# Fitting a minibinder to a bacterial Roadblock/LAMTOR2 protein

This site on a bacterial Roadblock/LAMTOR2 domain-containing protein posed a problem of mixed chemistry. Its C-terminal tail scattered hydrophobic side chains among many acids, while its N-terminal stretch offered exposed backbone and aromatic rings. A 93-residue minibinder had to cover the greasy groups without stranding the polar ones.

Target sequence: MEENFIIYNEEYVLIKDILKGLKTNTRAEIVFITDSEGHCIASTGEMEDSHLNSISSLIAGSMAAVNGIGQMLKVEKFTTILTESAELNLYISLINDRTMLIVIFDNSSNLGIIRFRVKSAIQELDKVFITINEKLRNSALEEGTSPFEGVTDEDIDEIFGD

Starting binder: SKKARRRRELKEIVRETVRASKLAKSKEELRAFASFGGKTVKIVVEPLENGSFLNTFTFNGREAEIELPASKDKAKNIRLVVRVIKLLKELLR

Folding the sequences together gives this model.
């Protein structure tokens, strides 16, 4: 059962800083992270949020299609998609099982530099996501009062007449 | 139908709001994303010094806010869900 992504603000700031550094070091046009459901989690560069969300959805579909090919070829997991054009290139790389790092860059950028910098950024991002997951697990075990205590999915279904 | 699709969208956003708000017990601000049919609502849950939580919803450049008390009273919490539903209906309009 897949759930939407939850990120704490402290880790969100760290993620944004990593993306900004990656964009600068690669001279990329846009750098962003999306989850396996196509949600754009964080971004840097000049693009509207509505466009980023649409592109993120297409990227998630593309990775799913590539993994389908991998199953037919008996490959455990493809981790990277590179799509080239005359003007812009799209580099997609897995951070972990649920998230991908995307770099959009033009042909003035060196692909070797892109690969090298993305590898480093993925290692940093993976550590941040591990911290997020630990916080989520600890919060689920914490005692205390939160909004909507006791409200279940069944209660919400009932409010909507389901 | 468009009406049924819109109702499902709203229900999913409400579910994510409830889930994210329950995780705010750590007293740290968190962000959640509720996506449905290519649309995304960003949900920010910010703990306040008075013990309440400020929920901020963002959709297509529009914002809505609601301050939610932390309570173990389920009946009150159900009423708060209804208030959030009304707020989100306006935001998504």
């Amino acid at each position: 059962m897949e759930e939407n992504f939850i990120i704490y603000n402290e880790e969100y700031v760290l993620i944004k800083d990593i993306l900004k550094g990656l964009k600068t070091n690669t001279r990329a046009e846009i750098v962003f992270i999306t989850d396996s459901e196509g949600h754009c989690i964080a971004s840097t560069g000049e693009m509207e949020d509505s466009h980023l969300n649409s592109i993120s959805s297409l990227i998630a579909g593309s990775m799913a299609a590539v993994n389908g090919i991998g199953q037919m070829l008996k490959v455990e997991k493809f981790t990277t998609i590179l799509t080239e054009s005359a003007e812009l290139n799209l580099y997609i790389s897995l951070i972990n099982d649920r998230t991908m790092l995307i770099v959009i860059f033009d042909n003035s950028s060196n692909l070797g530099i892109i690969r090298f910098r993305v590898k480093s950024a993925i290692q940093e991002l993976d550590k941040v996501f591990i911290t997020i997951n630990e916080k989520l697990r600890n919060s689920a075990l914490e005692e205390g009062t939160s909004p909507f205590e006791g409200v279940t999915d069944e209660d919400i279904d009932e409010i909507f007449g389901d | 139908s468009k009406k049924a699709r819109r109702r499902r969208e709203l229900k999913e956003i409400v579910r994510e709001t409830v889930r994210a708000s329950k995780l705010a017990k750590s007293k740290e601000e968190l962000r959640a994303f509720a996506s449905f049919g290519g649309k995304t609502v960003k949900i920010v849950v910010e703990p306040l010094e008075n013990g309440s939580f400020l929920n901020t919803f963002t959709f297509n450049g529009r914002e809505a806010e609601i301050e939610l008390p932390a309570s173990k009273d389920k009946a009150k919490n159900i009423r708060l869900v209804v208030r959030v539903i009304k707020l989100l209906k306006e935001l998504l309009r």

All structures and shifts in binding described here were computed, not measured. Each candidate was built on the current lead, the best design up to that point, and compared with it.

## K11W and K72G

Binder Lys11, in helix 1, lay against target Ile156 and Phe160 and formed salt bridges with Asp157 and Asp162. Loop residue Lys72 only grazed target Thr145 and Glu149. The binder with K11W and K72G was predicted to roughly match the current lead, and neither change was kept. Trp11 touched Phe160 and hydrogen-bonded to Asp157, perhaps offsetting the lost salt bridges, while Gly72 made no lasting contact.

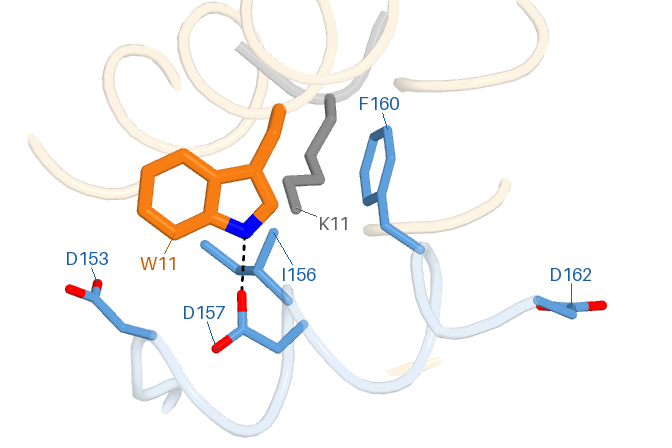
K11W, with the old side chain in gray, the new one in orange, and target residues including Asp157, Phe160 and Asp162 in blue. Here and below, any dashes link polar atoms that lie close in one sampled model; the text goes by what most predictions agree on, which may be fewer bonds.

## K22F

In helix 1, binder Lys22 hydrogen-bonded to the backbone of target Val151. Applied to the current lead, K22F was about binding-neutral in the prediction and was set aside. The ring rested on target Ala140 instead, suggesting that the hydrogen bond was replaceable.

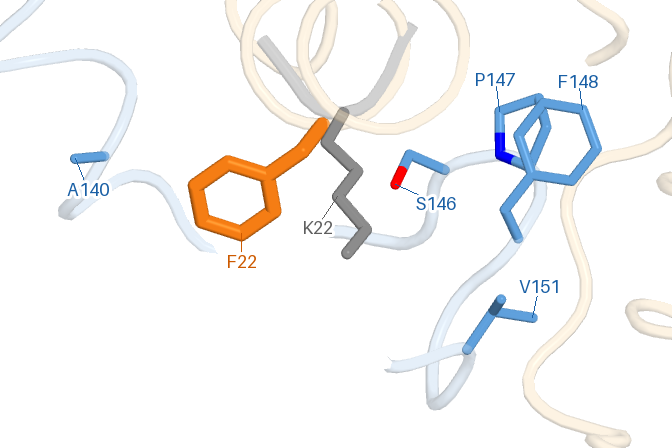
K22F near target Ala140, Phe148 and Val151.

## L10A, R31W, L68M and A70H

Binder Leu10 in helix 1 touched target Phe160, and Arg31 in strand 1 paired backbones with Ile7 and leaned on Tyr12. Leu68 in strand 4 met target Pro147 and Phe148, and loop residue Ala70 met Thr145 and Ser146. With all four changes, predicted association was disfavored relative to the current lead, which stayed.

Each position kept its partners, and Trp31 and His70 added hydrogen bonds to target Asn9 and Glu149. However, binder Phe33 lost target Ile41, and Ser35 lost its bond to His39. Strand 1 may have shifted, but no single change could be blamed.

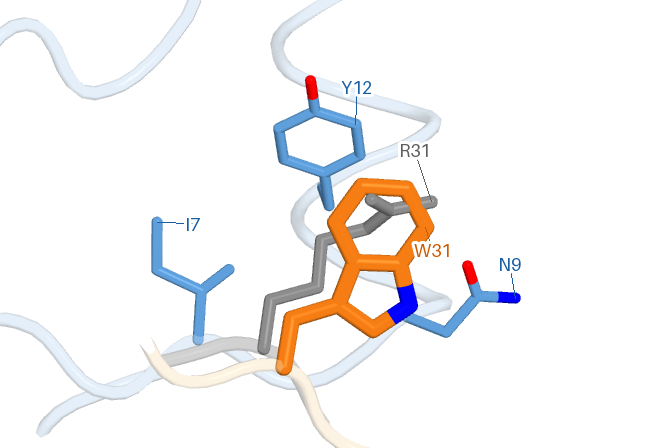
R31W beside target Ile7, Asn9 and Tyr12.

## V81Y

Binder Val81, in helix 2, nestled among target Phe148, Val151 and Ile159. When V81Y was introduced, predicted affinity fell, so valine stayed. Tyrosine reached target Ile156 but gave up Val151, while binder Val14 and Val18 lost Phe160 and Ile156, respectively. The large ring probably crowded this hydrophobic cluster.

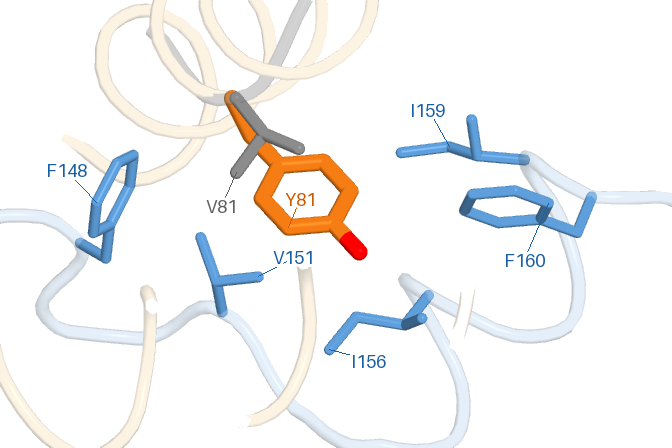
V81Y among target Phe148, Val151, Ile156 and Ile159.

## L23D, K25Q, E28D and R31Y

In binder helix 1, Leu23 hydrogen-bonded through its backbone to target Ser139, and Lys25 to the backbone of Glu142. Loop residue Glu28 touched target Tyr8 and paired with Lys135, despite nearby Glu10 and Glu11, while Arg31 held Ile7 and Tyr12. The binder with these four changes was predicted to underperform the current lead by a wide margin and was dropped. Its placement was too uncertain to read contacts from. Adding an acid and removing two bases may have suited this acidic target poorly.

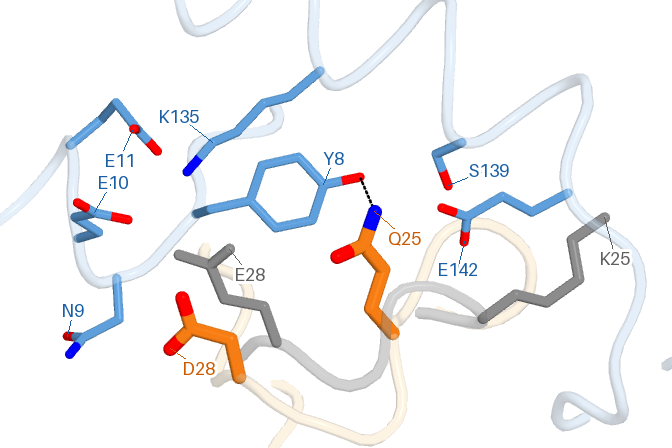
E28D and K25Q with target Tyr8, Glu10, Glu11, Lys135 and Glu142.

## F59H

Binder Phe59, in strand 3, had no consistent contact with the target. Applied to the current lead, F59H was predicted to favor binding and was carried forward. Histidine made no consistent contact either. Elsewhere, binder Phe33 gained target His39 and Glu28 bonded to the Asn9 backbone, but Val14 lost Phe160. Any benefit was presumably indirect, and the contacts did not explain it.

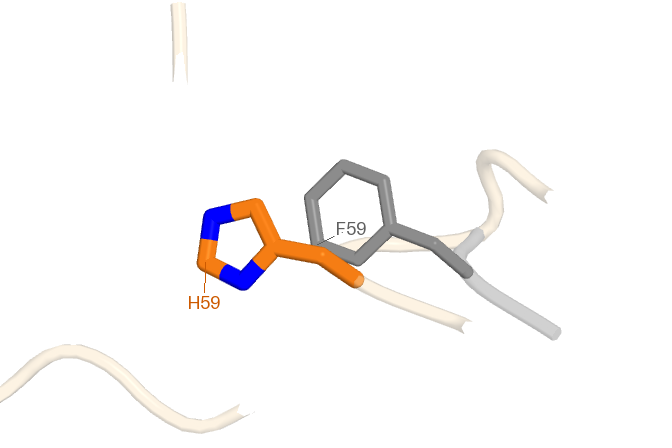
F59H, with no target residue near enough to draw.

## E29K

Binder Glu29, in the loop before strand 1, shared a backbone hydrogen bond with target Asn9. For the binder carrying E29K, computed association was about on par with the current lead, which was retained. Lysine kept that bond and also leaned on Asn9. A backbone interaction would be expected to tolerate such a charge reversal.

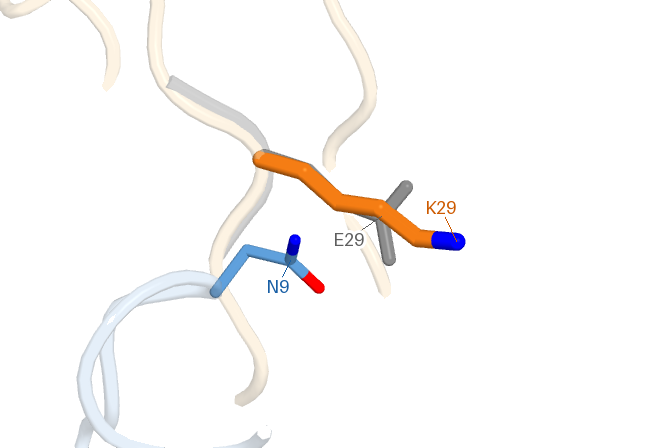
E29K next to target Asn9.

## K22E

In the current lead, binder Lys22 touched target Phe148 and hydrogen-bonded to Ser146 and the Val151 backbone. The binder was modified through K22E, and its predicted affinity fell, so lysine stayed. Glutamate merely brushed Ser146 and Val151. Since phenylalanine had been tolerated here, the likelier problem was a negative charge facing backbone carbonyls in an already acidic tail.

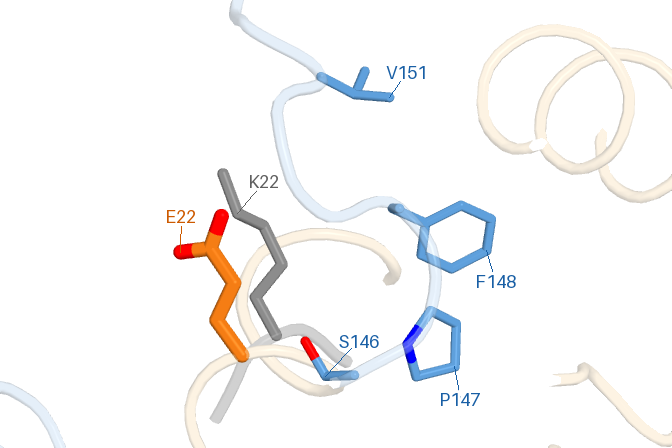
K22E near target Ser146, Phe148 and Val151.

## R15E, K22S, A70Q and N77V

In helix 1, binder Arg15 formed a salt bridge with target Asp157 and touched Asp153 and Ile156, while Lys22 held Ser146, Phe148 and Val151. Loop residue Ala70 touched target Thr145, and Asn77 in helix 2 met Phe148 and the Glu149 backbone. The binder with all four changes greatly underperformed the current lead in the prediction and was discarded. No reliable binding arrangement emerged. Repulsion between Glu15 and the target's aspartates was plausible, as was the loss of side-chain hydrogen bonds, but these could not be separated.

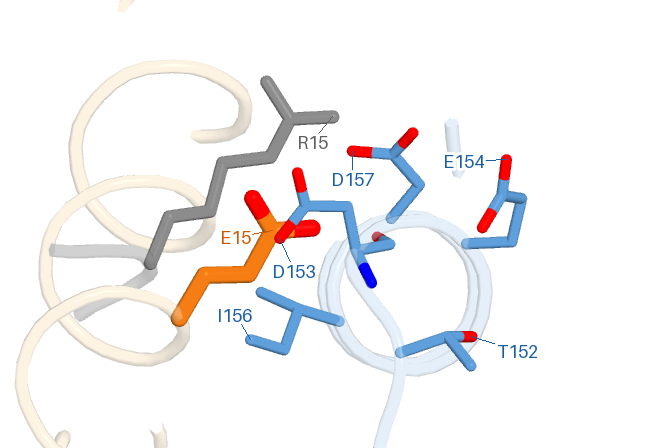
R15E, laid onto the earlier design's pose, near target Asp153, Ile156 and Asp157.

## E29K and A34S

Binder Glu29 paired backbones with target Asn9, while Ala34 in strand 1 had no regular partner. Applied together, E29K and A34S favored predicted binding, and both entered the lead. Lys29 again leaned on Asn9, Ser34 just grazed target His39, and binder Val14 regained Phe160. Because E29K alone had been neutral, serine probably mattered, by itself or with lysine, though its faint contact offered little explanation.

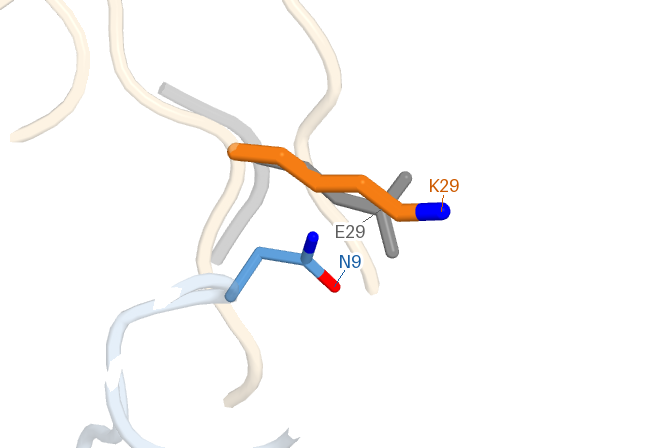
E29K alongside target Asn9.

## A32V

Binder Ala32, in strand 1, lightly brushed target Phe5 and Ile6. With A32V, predicted association was strongly disfavored relative to the current lead, and alanine stayed. Valine pressed on Ile6, but binder Leu30 lost that same residue and Ser35 lost its hydrogen bond to target His39. The branched side chain may have wedged the paired segments out of position.

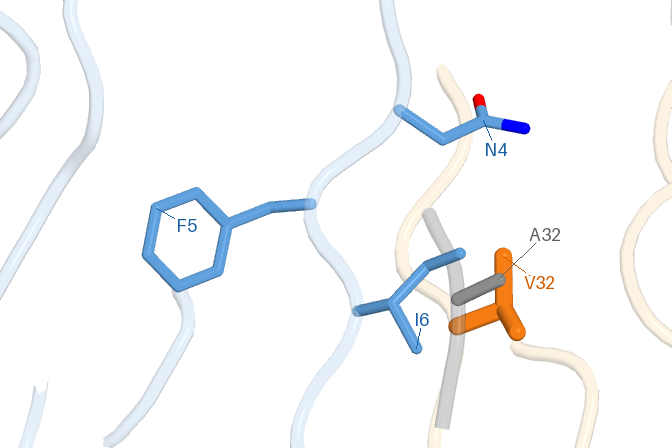
A32V beside target Asn4, Phe5 and Ile6.

## S34N

Binder Ser34, in strand 1, made only glancing contact with target His39. Once S34N was introduced, predicted affinity fell sharply, so serine was kept. Asparagine hydrogen-bonded to target Asn4, but binder Phe33, Ser35 and Thr40 all lost interactions with His39. This position apparently had room for alanine or serine but little more.

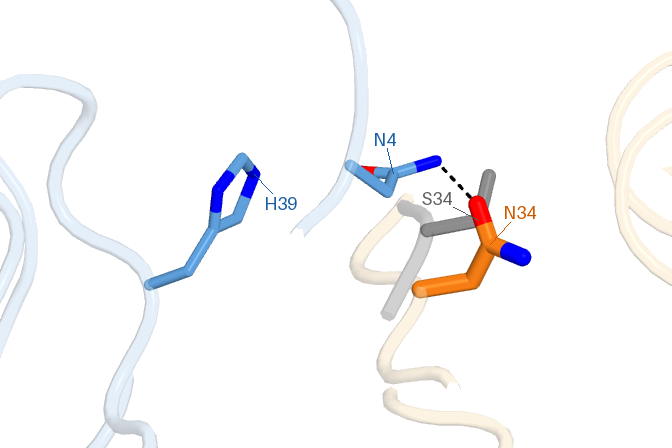
S34N with target Asn4 and His39.

## L80N

Binder Leu80, in helix 2, rested against target Phe148. The binder with L80N was predicted to outbind the current lead and replaced it. Asparagine still touched Phe148 and added a hydrogen bond to the backbone of target Pro147, while binder Thr17 also reached Phe148. The amide probably helped by satisfying a backbone carbonyl, which leucine could not do.

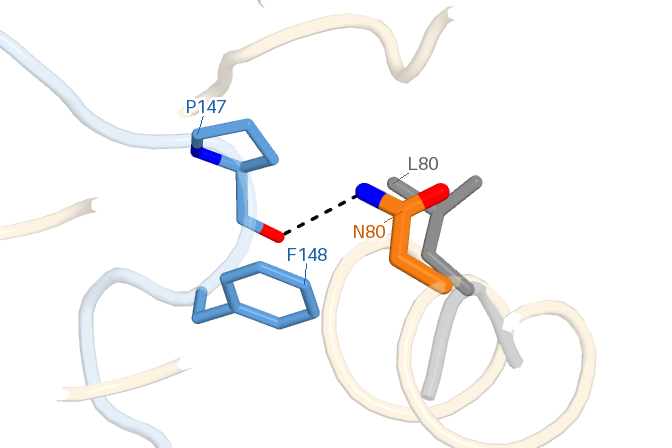
L80N beside target Pro147 and Phe148.

## L23P and F33Y

Binder Leu23 in helix 1 now touched target Leu136 and bonded through its backbone to Tyr8. Phe33 in strand 1 covered target His39 and Ile41, with a backbone bond to Asn4. Applied to the current lead, L23P with F33Y strongly disfavored predicted binding, and both were dropped.

Pro23 touched Ile6 and Leu136 but lost the Tyr8 bond, while Tyr33 traded Ile41 for a hydrogen bond to the Cys40 backbone. Proline may have distorted the helix, or the hydroxyl may have displaced the ring.

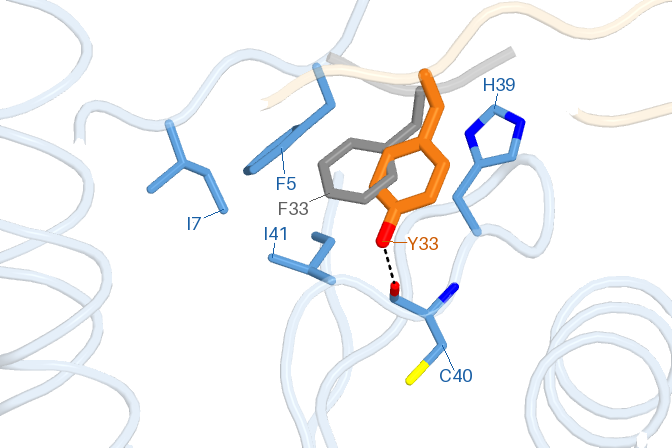
F33Y near target His39, Cys40 and Ile41.

## S21G, L30V, R31Y and F33W

Binder Ser21 in helix 1 touched target Phe148. Along strand 1, Leu30 met target Ile6 and Tyr8, Arg31 engaged Ile7, Asn9 and Tyr12, and Phe33 engaged Asn4, His39 and Ile41. With these four changes, predicted association was favored over the current lead, and all were adopted.

Trp33 lost the Asn4 bond but spread across Phe5, Ile7, His39 and Ile41. Tyr31 kept arginine's interactions and also lay against Asn9. Val30 retained only Tyr8, and Gly21 scarcely reached the target. Broader aromatic packing was a plausible cause, though no change was isolated and R31Y had also appeared in a much poorer candidate.

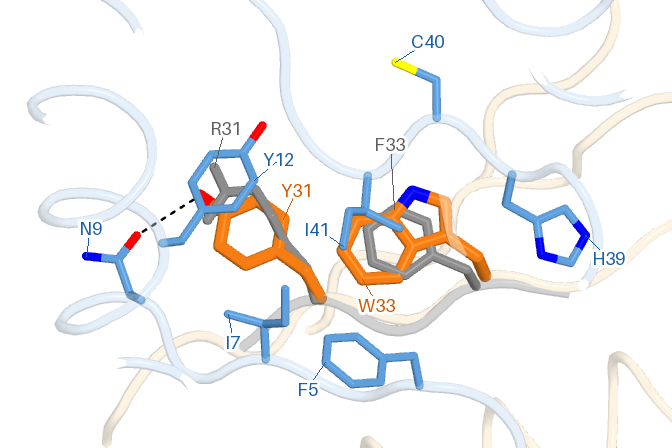
F33W and R31Y with target Phe5, Ile7, Asn9, Tyr12, His39 and Ile41.

## L23K

Binder Leu23, in helix 1, sat against target Ile6 and Leu136. With L23K, predicted affinity held roughly steady, and the lead was unchanged. Lysine kept both partners, reached Tyr8, and hydrogen-bonded to Ser139 and the Leu136 backbone. The cost of partly burying its charge may have cancelled these gains.

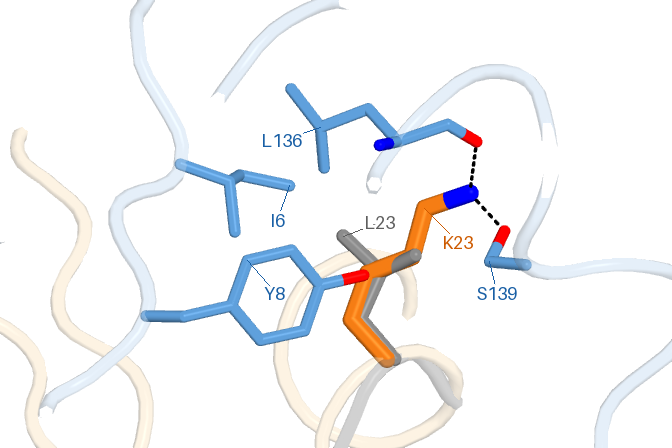
L23K among target Ile6, Tyr8, Leu136 and Ser139.

## The resulting design

The best design carried S21G, E29K, L30V, R31Y, F33W, A34S, F59H and L80N. It was predicted to bind far better than the starting binder, with a confidently modelled interface.

Final binder: SKKARRRRELKEIVRETVRAGKLAKSKEKVYAWSSFGGKTVKIVVEPLENGSFLNTFTHNGREAEIELPASKDKAKNIRNVVRVIKLLKELLR

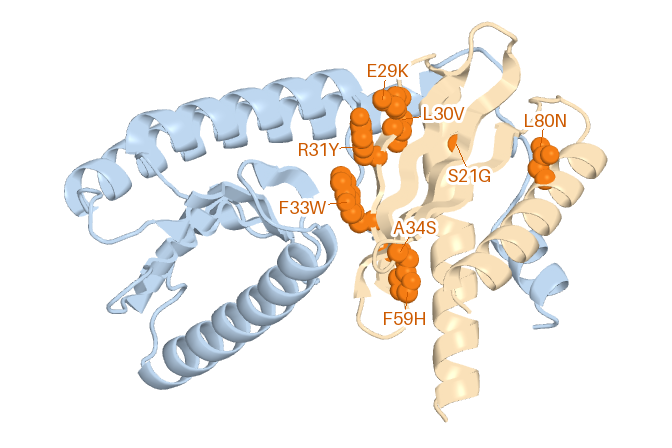
The final complex, with the target in pale blue, the binder in pale orange, and side chains that differ from the start as orange spheres.

## What the target wanted

The predictions favored a compact hydrophobic bed for the target's tail. Binder Leu10, Val14, Val18, Leu68, Ile78, Val81 and Ile85 received target Phe148, Val151, Ile156, Ile159 and Phe160. Around them, binder Lys11, Arg15 and Lys74 met the tail's aspartates, while Asn77 and Asn80 hydrogen-bonded to its backbone.

At the target's N-terminal stretch, the favored design paired backbones through binder positions 29 and 31. It placed aromatics at 31 and 33, although these were only tested in combination, and small side chains at 32 and 34, which appeared to preserve the grip on target His39.

The predictions argued against extra bulk at binder positions 32, 34 and 81 and an acid at 22. Acids at 15 or 23 and proline at 23 were also suspect, on weaker evidence from combined changes. A new contact was often a poor trade when neighboring residues lost theirs.